Mutations in an Antibody Fv Against IQGAP1

The target is IQGAP1, a large scaffold protein that links signalling to the actin cytoskeleton, and the site of interest lies on helices and the loops beside them. It poses a mixed chemical problem. Greasy methionines and small alanines sit among acidic and basic side chains, so a binder must cover nonpolar surface and also offer partners to charges of both signs. A charge buried without a partner is costly, and so is a polar group pressed against grease.

The binder is an antibody Fv, with a heavy chain (VH) and a light chain (VL), each numbered sequentially from its first residue. All structures and effects described here were computed from modelled interfaces, and none was measured in an experiment.

Target, IQGAP1: MCCLFELLGLAAVTRINAAIRMGNSEKTMAEMMNPEAQLPEVYAFAADLYQKELATLQQQSHDGNLTHLELSVAVEMFSSVALINRALDSGDVSTVWKQ

Starting design, VH and VL: VH: QVQLVQSGAEVKKPGSSVKVSCKASGYTFSKSFMHWVRQAPGQGLEWIGYIFPYNSYTEYNQKFKDKATITADESTNTAYMELSSLRSEDTAVYYCARLDLDEPYWGQGTLVTVSS VL: DIQMTQSPSTLSASVGDRVTITCSASSSISYLHWYQQKPGKAPKLLIYTTSNLQSGVPARFSGSGSGTEFTLTISSLQPDDFATYYCHQTWSVPRTFGQGTKVEVK

Folding the sequences together gives this model.
Amino acid sequence: MCCLFELLGLAAVTRINAAIRMGNSEKTMAEMMNPEAQLPEVYAFAADLYQKELATLQQQSHDGNLTHLELSVAVEMFSSVALINRALDSGDVSTVWKQ
Amino acid sequence: QVQLVQSGAEVKKPGSSVKVSCKASGYTFSKSFMHWVRQAPGQGLEWIGYIFPYNSYTEYNQKFKDKATITADESTNTAYMELSSLRSEDTAVYYCARLDLDEPYWGQGTLVTVSS
Amino acid sequence: DIQMTQSPSTLSASVGDRVTITCSASSSISYLHWYQQKPGKAPKLLIYTTSNLQSGVPARFSGSGSGTEFTLTISSLQPDDFATYYCHQTWSVPRTFGQGTKVEVK
Repeated sequence: MCCLFELLGLAAVTRINAAIRMGNSEKTMAEMMNPEAQLPEVYAFAADLYQKELATLQQQSHDGNLTHLELSVAVEMFSSVALINRALDSGDVSTVWKQ
Repeated sequence: QVQLVQSGAEVKKPGSSVKVSCKASGYTFSKSFMHWVRQAPGQGLEWIGYIFPYNSYTEYNQKFKDKATITADESTNTAYMELSSLRSEDTAVYYCARLDLDEPYWGQGTLVTVSS
Repeated sequence: DIQMTQSPSTLSASVGDRVTITCSASSSISYLHWYQQKPGKAPKLLIYTTSNLQSGVPARFSGSGSGTEFTLTISSLQPDDFATYYCHQTWSVPRTFGQGTKVEVK
């Protein structure tokens, strides 16, 4: 059971890295939203942000692939940035202040 | 099999509005972005914006923010784009498109002609 | 906005010619895509992410580049290749196209 779970997670990370290389924000979103990926919450409105920033990180990696840990940390960070930017654009400064 | 079928050609007077439809089939409509792209006669392609139908999230090219309104109806798998305050410069073929690089698909296009 | 400028705007060529179309971005991008369009038809994706051939696209098509300069090359032009070509960047919002390069019979 745990070996199958790890294999499913590794396959999901492989598909995410492939989608990022394709430059297709919709594909990257779909793969990151797959429960098998076990990533922090992903927001569809930030699809272009994720694609651009993850592609940048992937290009800077040693072997052209992001690990599950790297993806999880990056997604959490970019999701937080996306929520803050959306709050600033809407003019709701109360949400920003509570950060 | 993916299909994107758009509404028919429209002839409009300046100052009026038009609503173009794009009926989708062959994929999960709610979980895929629907893009709109225009092409004026003899001109190149311009990206207008997209919608994610699941939550109606839209993103627009700033050039078209006050011109176009993109919506979607999940119950009919149909995306819409409304163009307001039409001017002769808005005469173009308007495409809906699914721009997934694995399976990119374009509607057949809708000619909107604006003339007095 | 990132402006995409194609060169040349029109290219006259003969079957068998090597054709090169360039696309310049107003600021650095990490990748772009190439589309082919024939009259009365919707655009068709040829090359994604700078250099990858879409399924069903002949090997005579190739793409390369980085930063602000990208190229589409047709190694030996065929009759089916007379069309208009567009580069398209999806790196930054708004997504933008080049103005197009029409490849026509010499």

On the target, the nonpolar part of the site includes M22, M29, M33, A44 and A47. The acids are E26 and D48, the bases are K27 and K52, and N24 and S25 add small polar groups. The starting design could not be placed on this surface with confidence, so its contacts are unknown. It served as the first incumbent, the design against which the next was compared.

The first design carried the VL mutation T90L, in CDR-L3. With no reliable starting pose, nothing can be said about what T90 touched. The result was a clear predicted gain, and T90L was carried forward. The new L90 made only light contact with N24, S25, E26 and D48 of the target. Leucine is larger and greasier than threonine, but contacts this thin do not really explain the gain.

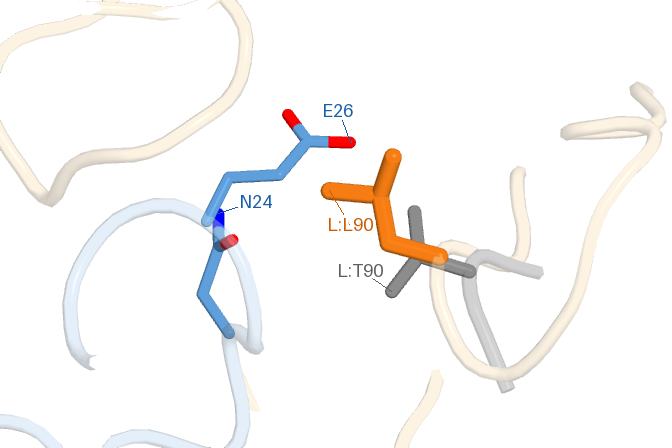
Close-up of VL T90L with target residues N24 and E26, the old side chain in gray, the new one in orange and the target in blue, with the old binder laid onto the new pose. These views use one predicted model apiece and draw its polar contacts as dashes; the description keeps to bonds found in a majority of the models.

The next design joined VH Y50D + VL S92R. In the incumbent, Y50 in CDR-H2 lay against the target's E26, while S92 in CDR-L3 grazed D48. The pair brought a large predicted loss, and the incumbent stayed. The pose was no longer reliable, so the new residues have no contacts to read. An aspartate near E26 would probably set two negative charges against each other, but the two mutations came together and the blame cannot be divided.

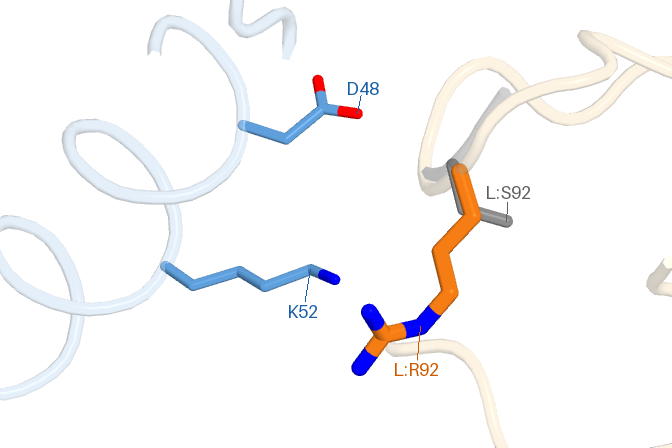
Close-up of VL S92R with target residues D48 and K52, the variant laid onto the earlier design's pose.

VH F33R came next, in CDR-H1. The incumbent's F33 packed against E26 and M29 of the target. Replacing it gave a large predicted loss, so F33 was kept. Confidence in the pose disappeared, and no contact can be assigned to R33. Arginine could in principle pair with E26, yet it gives up the nonpolar aromatic ring that suited M29, which is a likely reason for the loss.

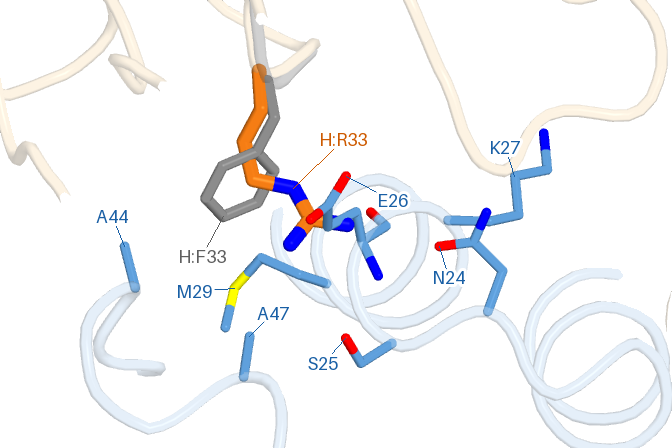
Close-up of VH F33R with target residues N24, S25, E26, K27, M29, A44 and A47, the variant laid onto the earlier design's pose.

Another design combined VH L101R + VL W91Q. L101, in CDR-H3, had light contact with the target's M22, N24 and K27, and W91, in CDR-L3, lay against K52. Together the mutations produced a large predicted loss, and neither was kept. Again the model found no dependable placement. Arginine near K27 would bring like charges together, and glutamine lacks tryptophan's broad aromatic surface. Either change, or both, may have done the damage.

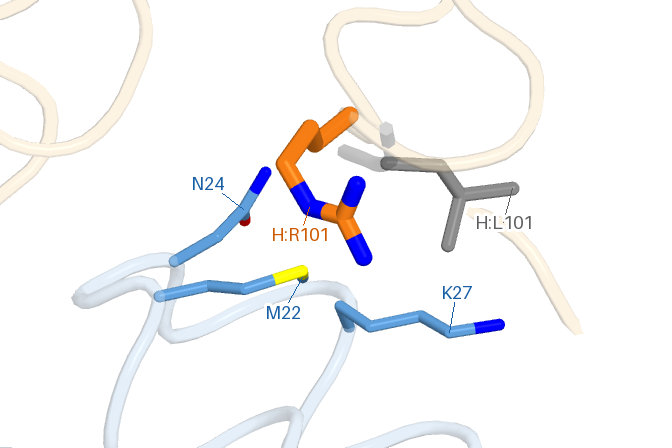
Close-up of VH L101R with target residues M22, N24 and K27.

Two VL mutations followed in one design, Y31I + R95K. Y31 in CDR-L1 packed on the target's G23. R95 in CDR-L3 hydrogen-bonded to S25 and formed salt bridges with E26 and D48. The prediction was a large loss, and the incumbent was unchanged. No trustworthy pose remained to show what I31 or K95 did. Lysine keeps arginine's positive charge but has fewer groups for hydrogen bonding, which might matter at R95, though this pair cannot show which mutation was at fault.

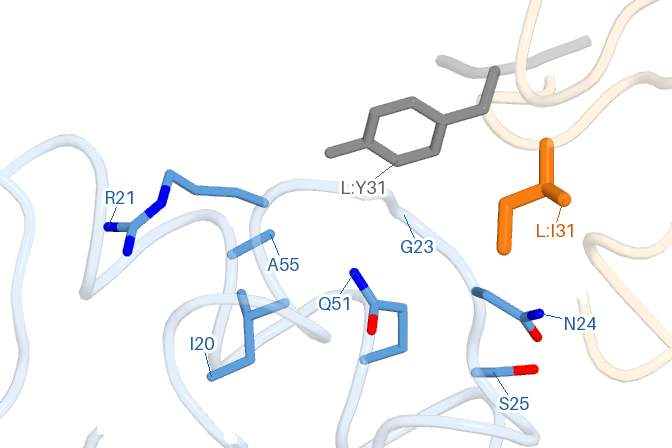
Close-up of VL Y31I with target residues I20, R21, G23, N24, S25, Q51 and A55.

VL Y48F altered a framework residue that packed on the target's M22. It left the prediction essentially level, and the incumbent remained in place. F48 still packed on M22, and VH L101 now packed on N24 as well. The two side chains differ by a single hydroxyl, so the aromatic ring is probably what matters against this methionine.

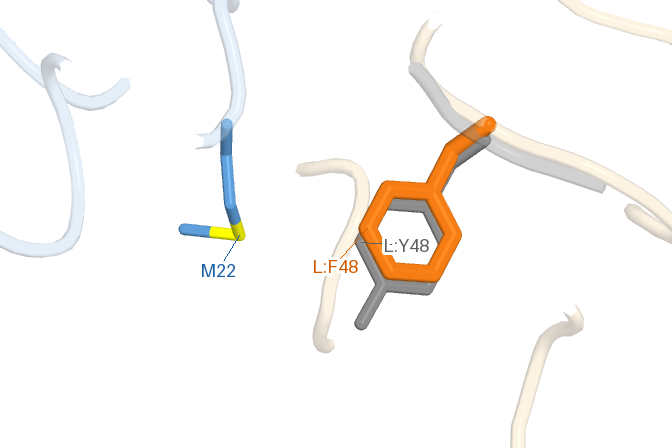
Close-up of VL Y48F with target residue M22.

The same framework position changed again in VH L101M + VL Y48D. As before, the incumbent's L101 lightly touched M22, N24 and K27 of the target, and Y48 lay on M22. The outcome was a large predicted loss, and both mutations were dropped. The design had no confident placement, hence no new contacts. A charged aspartate is a poor match for the greasy M22, where phenylalanine had been tolerated, so Y48D is a reasonable suspect, but the part played by L101M is unknown.

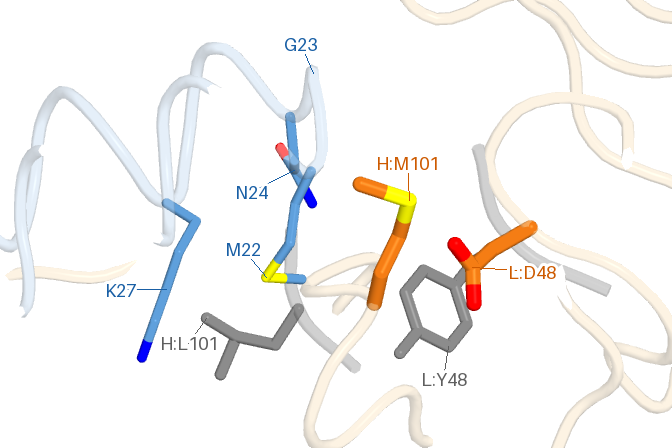
Close-up of VH L101M and VL Y48D with target residues M22, G23, N24 and K27.

VL Y31S tested the CDR-L1 tyrosine by itself. In the incumbent, that ring packed on the target's G23. Predicted binding was about the same, and Y31 stayed. S31 made only slight contact with M22. Elsewhere, three VH contacts appeared: H35 packed on E26, L101 packed on N24, and D102 formed a salt bridge with K27. These may have made up for the lost ring.

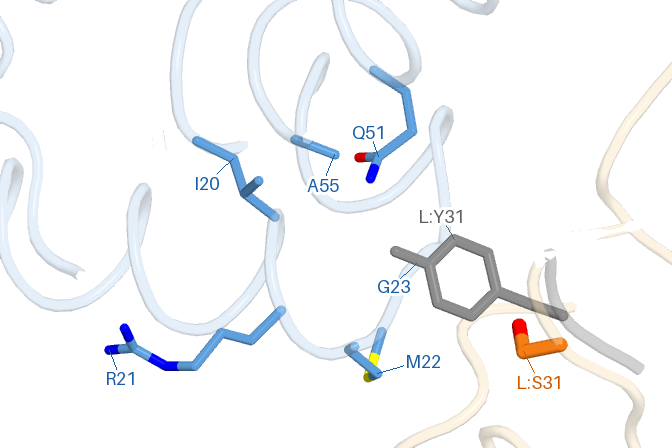
Close-up of VL Y31S with target residues I20, R21, M22, G23, Q51 and A55.

VH L101G then removed the whole side chain at L101, the CDR-H3 residue in light contact with M22, N24 and K27 of the target. No meaningful change was predicted, and the leucine was retained. G101 still grazed N24 and K27, and VH F33 picked up packing on A47. A side chain so lightly engaged probably had little to lose.

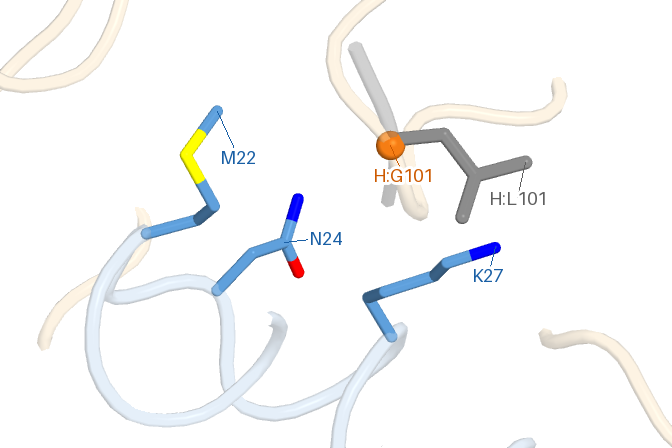
Close-up of VH L101G with target residues M22, N24 and K27.

VH N55D placed an acid in CDR-H2, where N55 had brushed the target's A44. This was a large predicted gain, and D55 joined the incumbent. Its own contact was no different, still a light touch on A44. The changes lay elsewhere in VH: K31 packed on M33, F33 on A47 and H35 on E26, while Y50 lost its packing on E26. The gain went along with this rearrangement, but the contacts do not show how the new charge caused it.

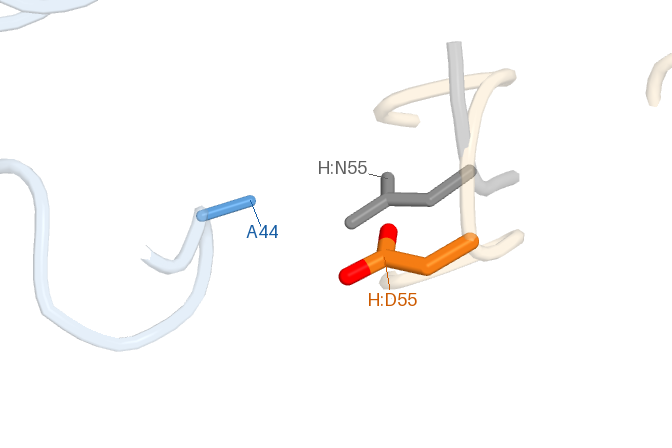
Close-up of VH N55D with target residue A44.

The next design paired VH L99M + VL T50I. L99, in CDR-H3, gave a backbone hydrogen bond to the target's N24, whereas T50, in CDR-L2, had no steady contact with the target. The pair earned a clear predicted gain and was carried forward. M99 lightly touched N24 and E26, and I50 still had no steady contact. In VH, F52 now packed on M29, D100 hydrogen-bonded to N24, and the backbone of L101 did the same. In VL, T49 lost its packing on M22, and R95 lost its bonds to S25 and E26. Methionine's flexible side chain may have eased the shift, but this design alone cannot separate the two mutations.

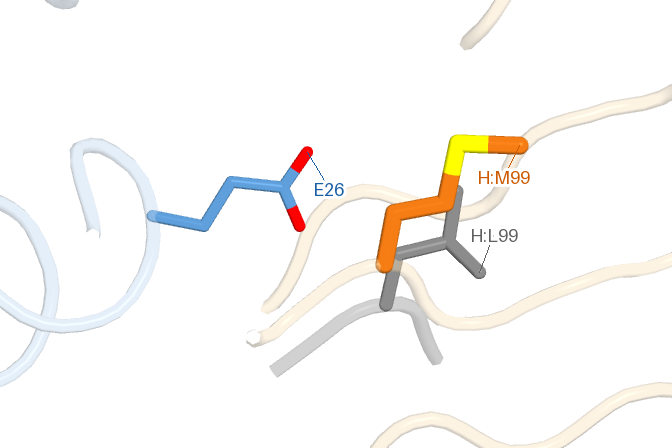
Close-up of VH L99M with target residue E26.

VH D100E lengthened an acid in CDR-H3. The incumbent's D100 hydrogen-bonded to the target's N24 and packed on K27. The extra length came with a clear predicted loss, and D100 was kept. E100 packed on E26 and K27 but no longer bonded to N24. VH D102 gained packing on K27, and VL R95 regained a salt bridge with E26, yet neither was enough. The loss probably reflects the missing hydrogen bond.

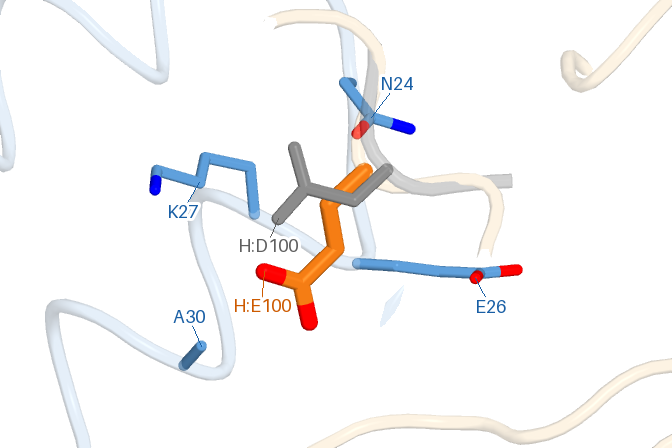
Close-up of VH D100E with target residues N24, E26, K27 and A30.

The same lengthening was applied two residues along, as VH D102E. D102 packed on the target's M22 and formed a salt bridge with K27. The prediction barely moved, and the incumbent stood. E102 made the same two contacts. Both side chains carry the negative charge that K27 calls for, which likely explains the tie.

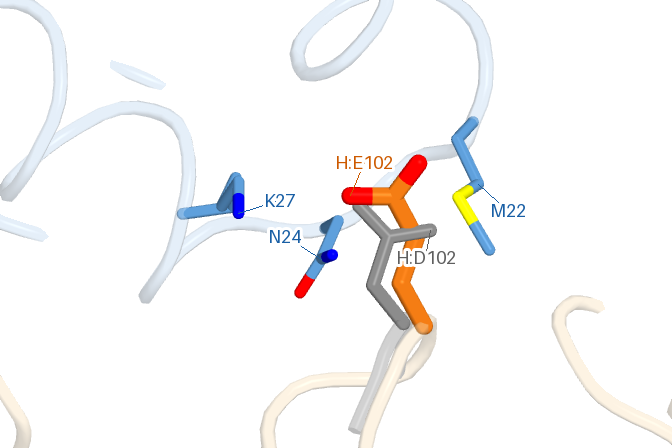
Close-up of VH D102E with target residues M22, N24 and K27.

VH M99L restored leucine at 99 while VL I50 stayed, which isolated half of the earlier pair. M99 had light contact with the target's N24 and E26. Going back cost a clear predicted loss, so methionine was retained. L99 touched the same two residues, but VH F52 lost M29, Y54 lost M33, and D100 lost its hydrogen bond to N24. VL T49 regained M22, and R95 regained its hydrogen bond to S25. Methionine therefore seems to help mainly through its neighbours, perhaps because it is more flexible than leucine.

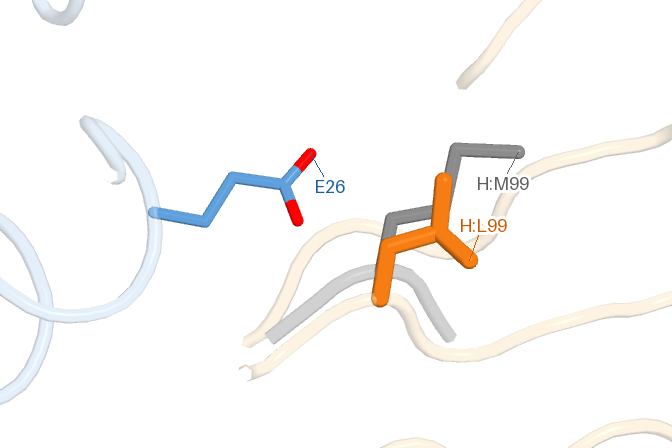
Close-up of VH M99L with target residue E26.

VL L90S returned to the CDR-L3 position changed at the outset. By now L90 only grazed the target's D48. The result was a predicted tie, and L90 remained. S90 kept the same faint touch. With so little contact, a greasy side chain probably has no special advantage here over a small polar one.

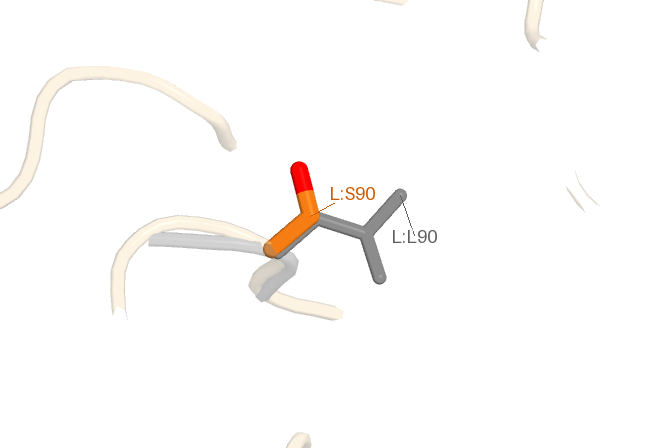
Close-up of VL L90S, where no target residue is close enough to be drawn.

VL W91Y swapped one aromatic for another in CDR-L3. W91 packed on the target's K52 and also gave it a backbone hydrogen bond. The swap led to a clear predicted loss, and W91 was kept. Y91 still packed on K52, but the backbone bond was gone. In VH, F52 lost M29, Y54 lost M33, and D100 exchanged its bond to N24 for packing on E26, while the backbone of M99 bonded to N24. VL T49 regained M22. Tyrosine's smaller ring system may not hold this arrangement as well.

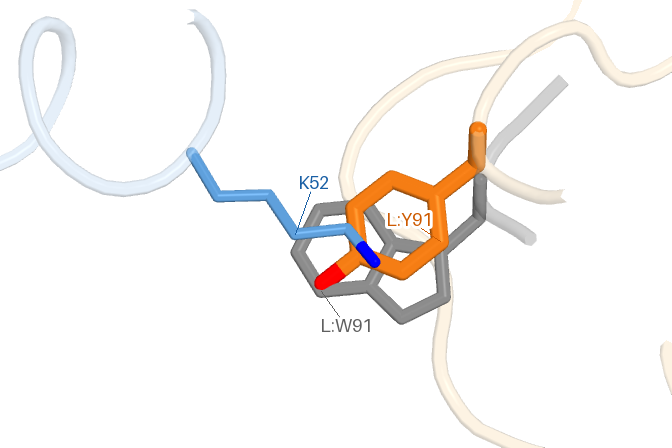
Close-up of VL W91Y with target residue K52.

The best design was therefore the incumbent carrying VH N55D and L99M with VL T90L and T50I, a large predicted gain over the start. Its modelled pose is confident. In VH, F33, F52, Y54 and Y57 cover the nonpolar patch around M29, M33, A44, F45 and A47, H35 hydrogen-bonds to E26, D100 to N24, and D102 pairs with K27. In VL, W91 holds K52, R95 pairs with D48, Y48 packs on M22, T49 bonds to M22's backbone, and Y31 meets G23 and Q51.

Final design, VH and VL: VH: QVQLVQSGAEVKKPGSSVKVSCKASGYTFSKSFMHWVRQAPGQGLEWIGYIFPYDSYTEYNQKFKDKATITADESTNTAYMELSSLRSEDTAVYYCARMDLDEPYWGQGTLVTVSS VL: DIQMTQSPSTLSASVGDRVTITCSASSSISYLHWYQQKPGKAPKLLIYTISNLQSGVPARFSGSGSGTEFTLTISSLQPDDFATYYCHQLWSVPRTFGQGTKVEVK

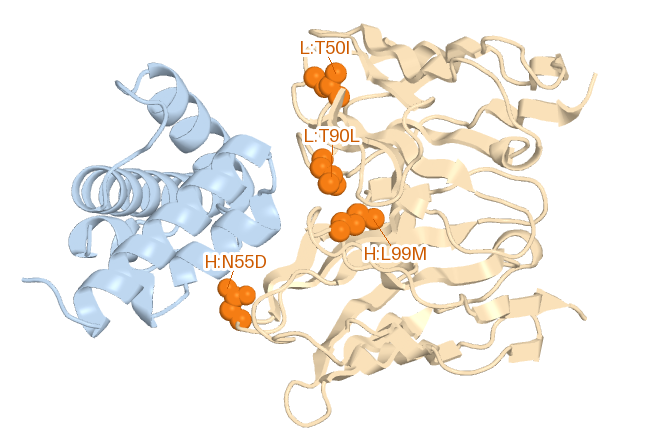
The whole final complex, with the target in pale blue, the binder in pale orange and the side chains that differ from the start as orange spheres.

For this target, the predictions favor an aromatic VH surface over the methionines and alanines. F33 has the most direct support, since arginine there was costly by itself; F52, Y54 and Y57 make similar contacts but were never mutated. CDR-H3 should present acids to N24 and K27. Position 100 favors aspartate over the longer glutamate, while 102 accepts either. Methionine is preferred to leucine at 99, and aspartate to asparagine at 55, though the contacts leave the second preference unexplained.

In VL, tryptophan is favored at 91, and an aromatic ring, with or without its hydroxyl, suits 48. R95 looks important for its charge pairing, but it was changed only alongside Y31. Positions 31 and 90 appear forgiving, as serine was tolerated at both, and L101 of VH could shrink to glycine, at least in the earlier incumbent where that was tried. The value of I50 was never isolated.

What to avoid is a charge set against a greasy patch or near a like charge. R33 is the clearest warning. D50, R101 and D48 of the binder fit the same pattern, but each was seen only in a pair, so those lessons remain tentative.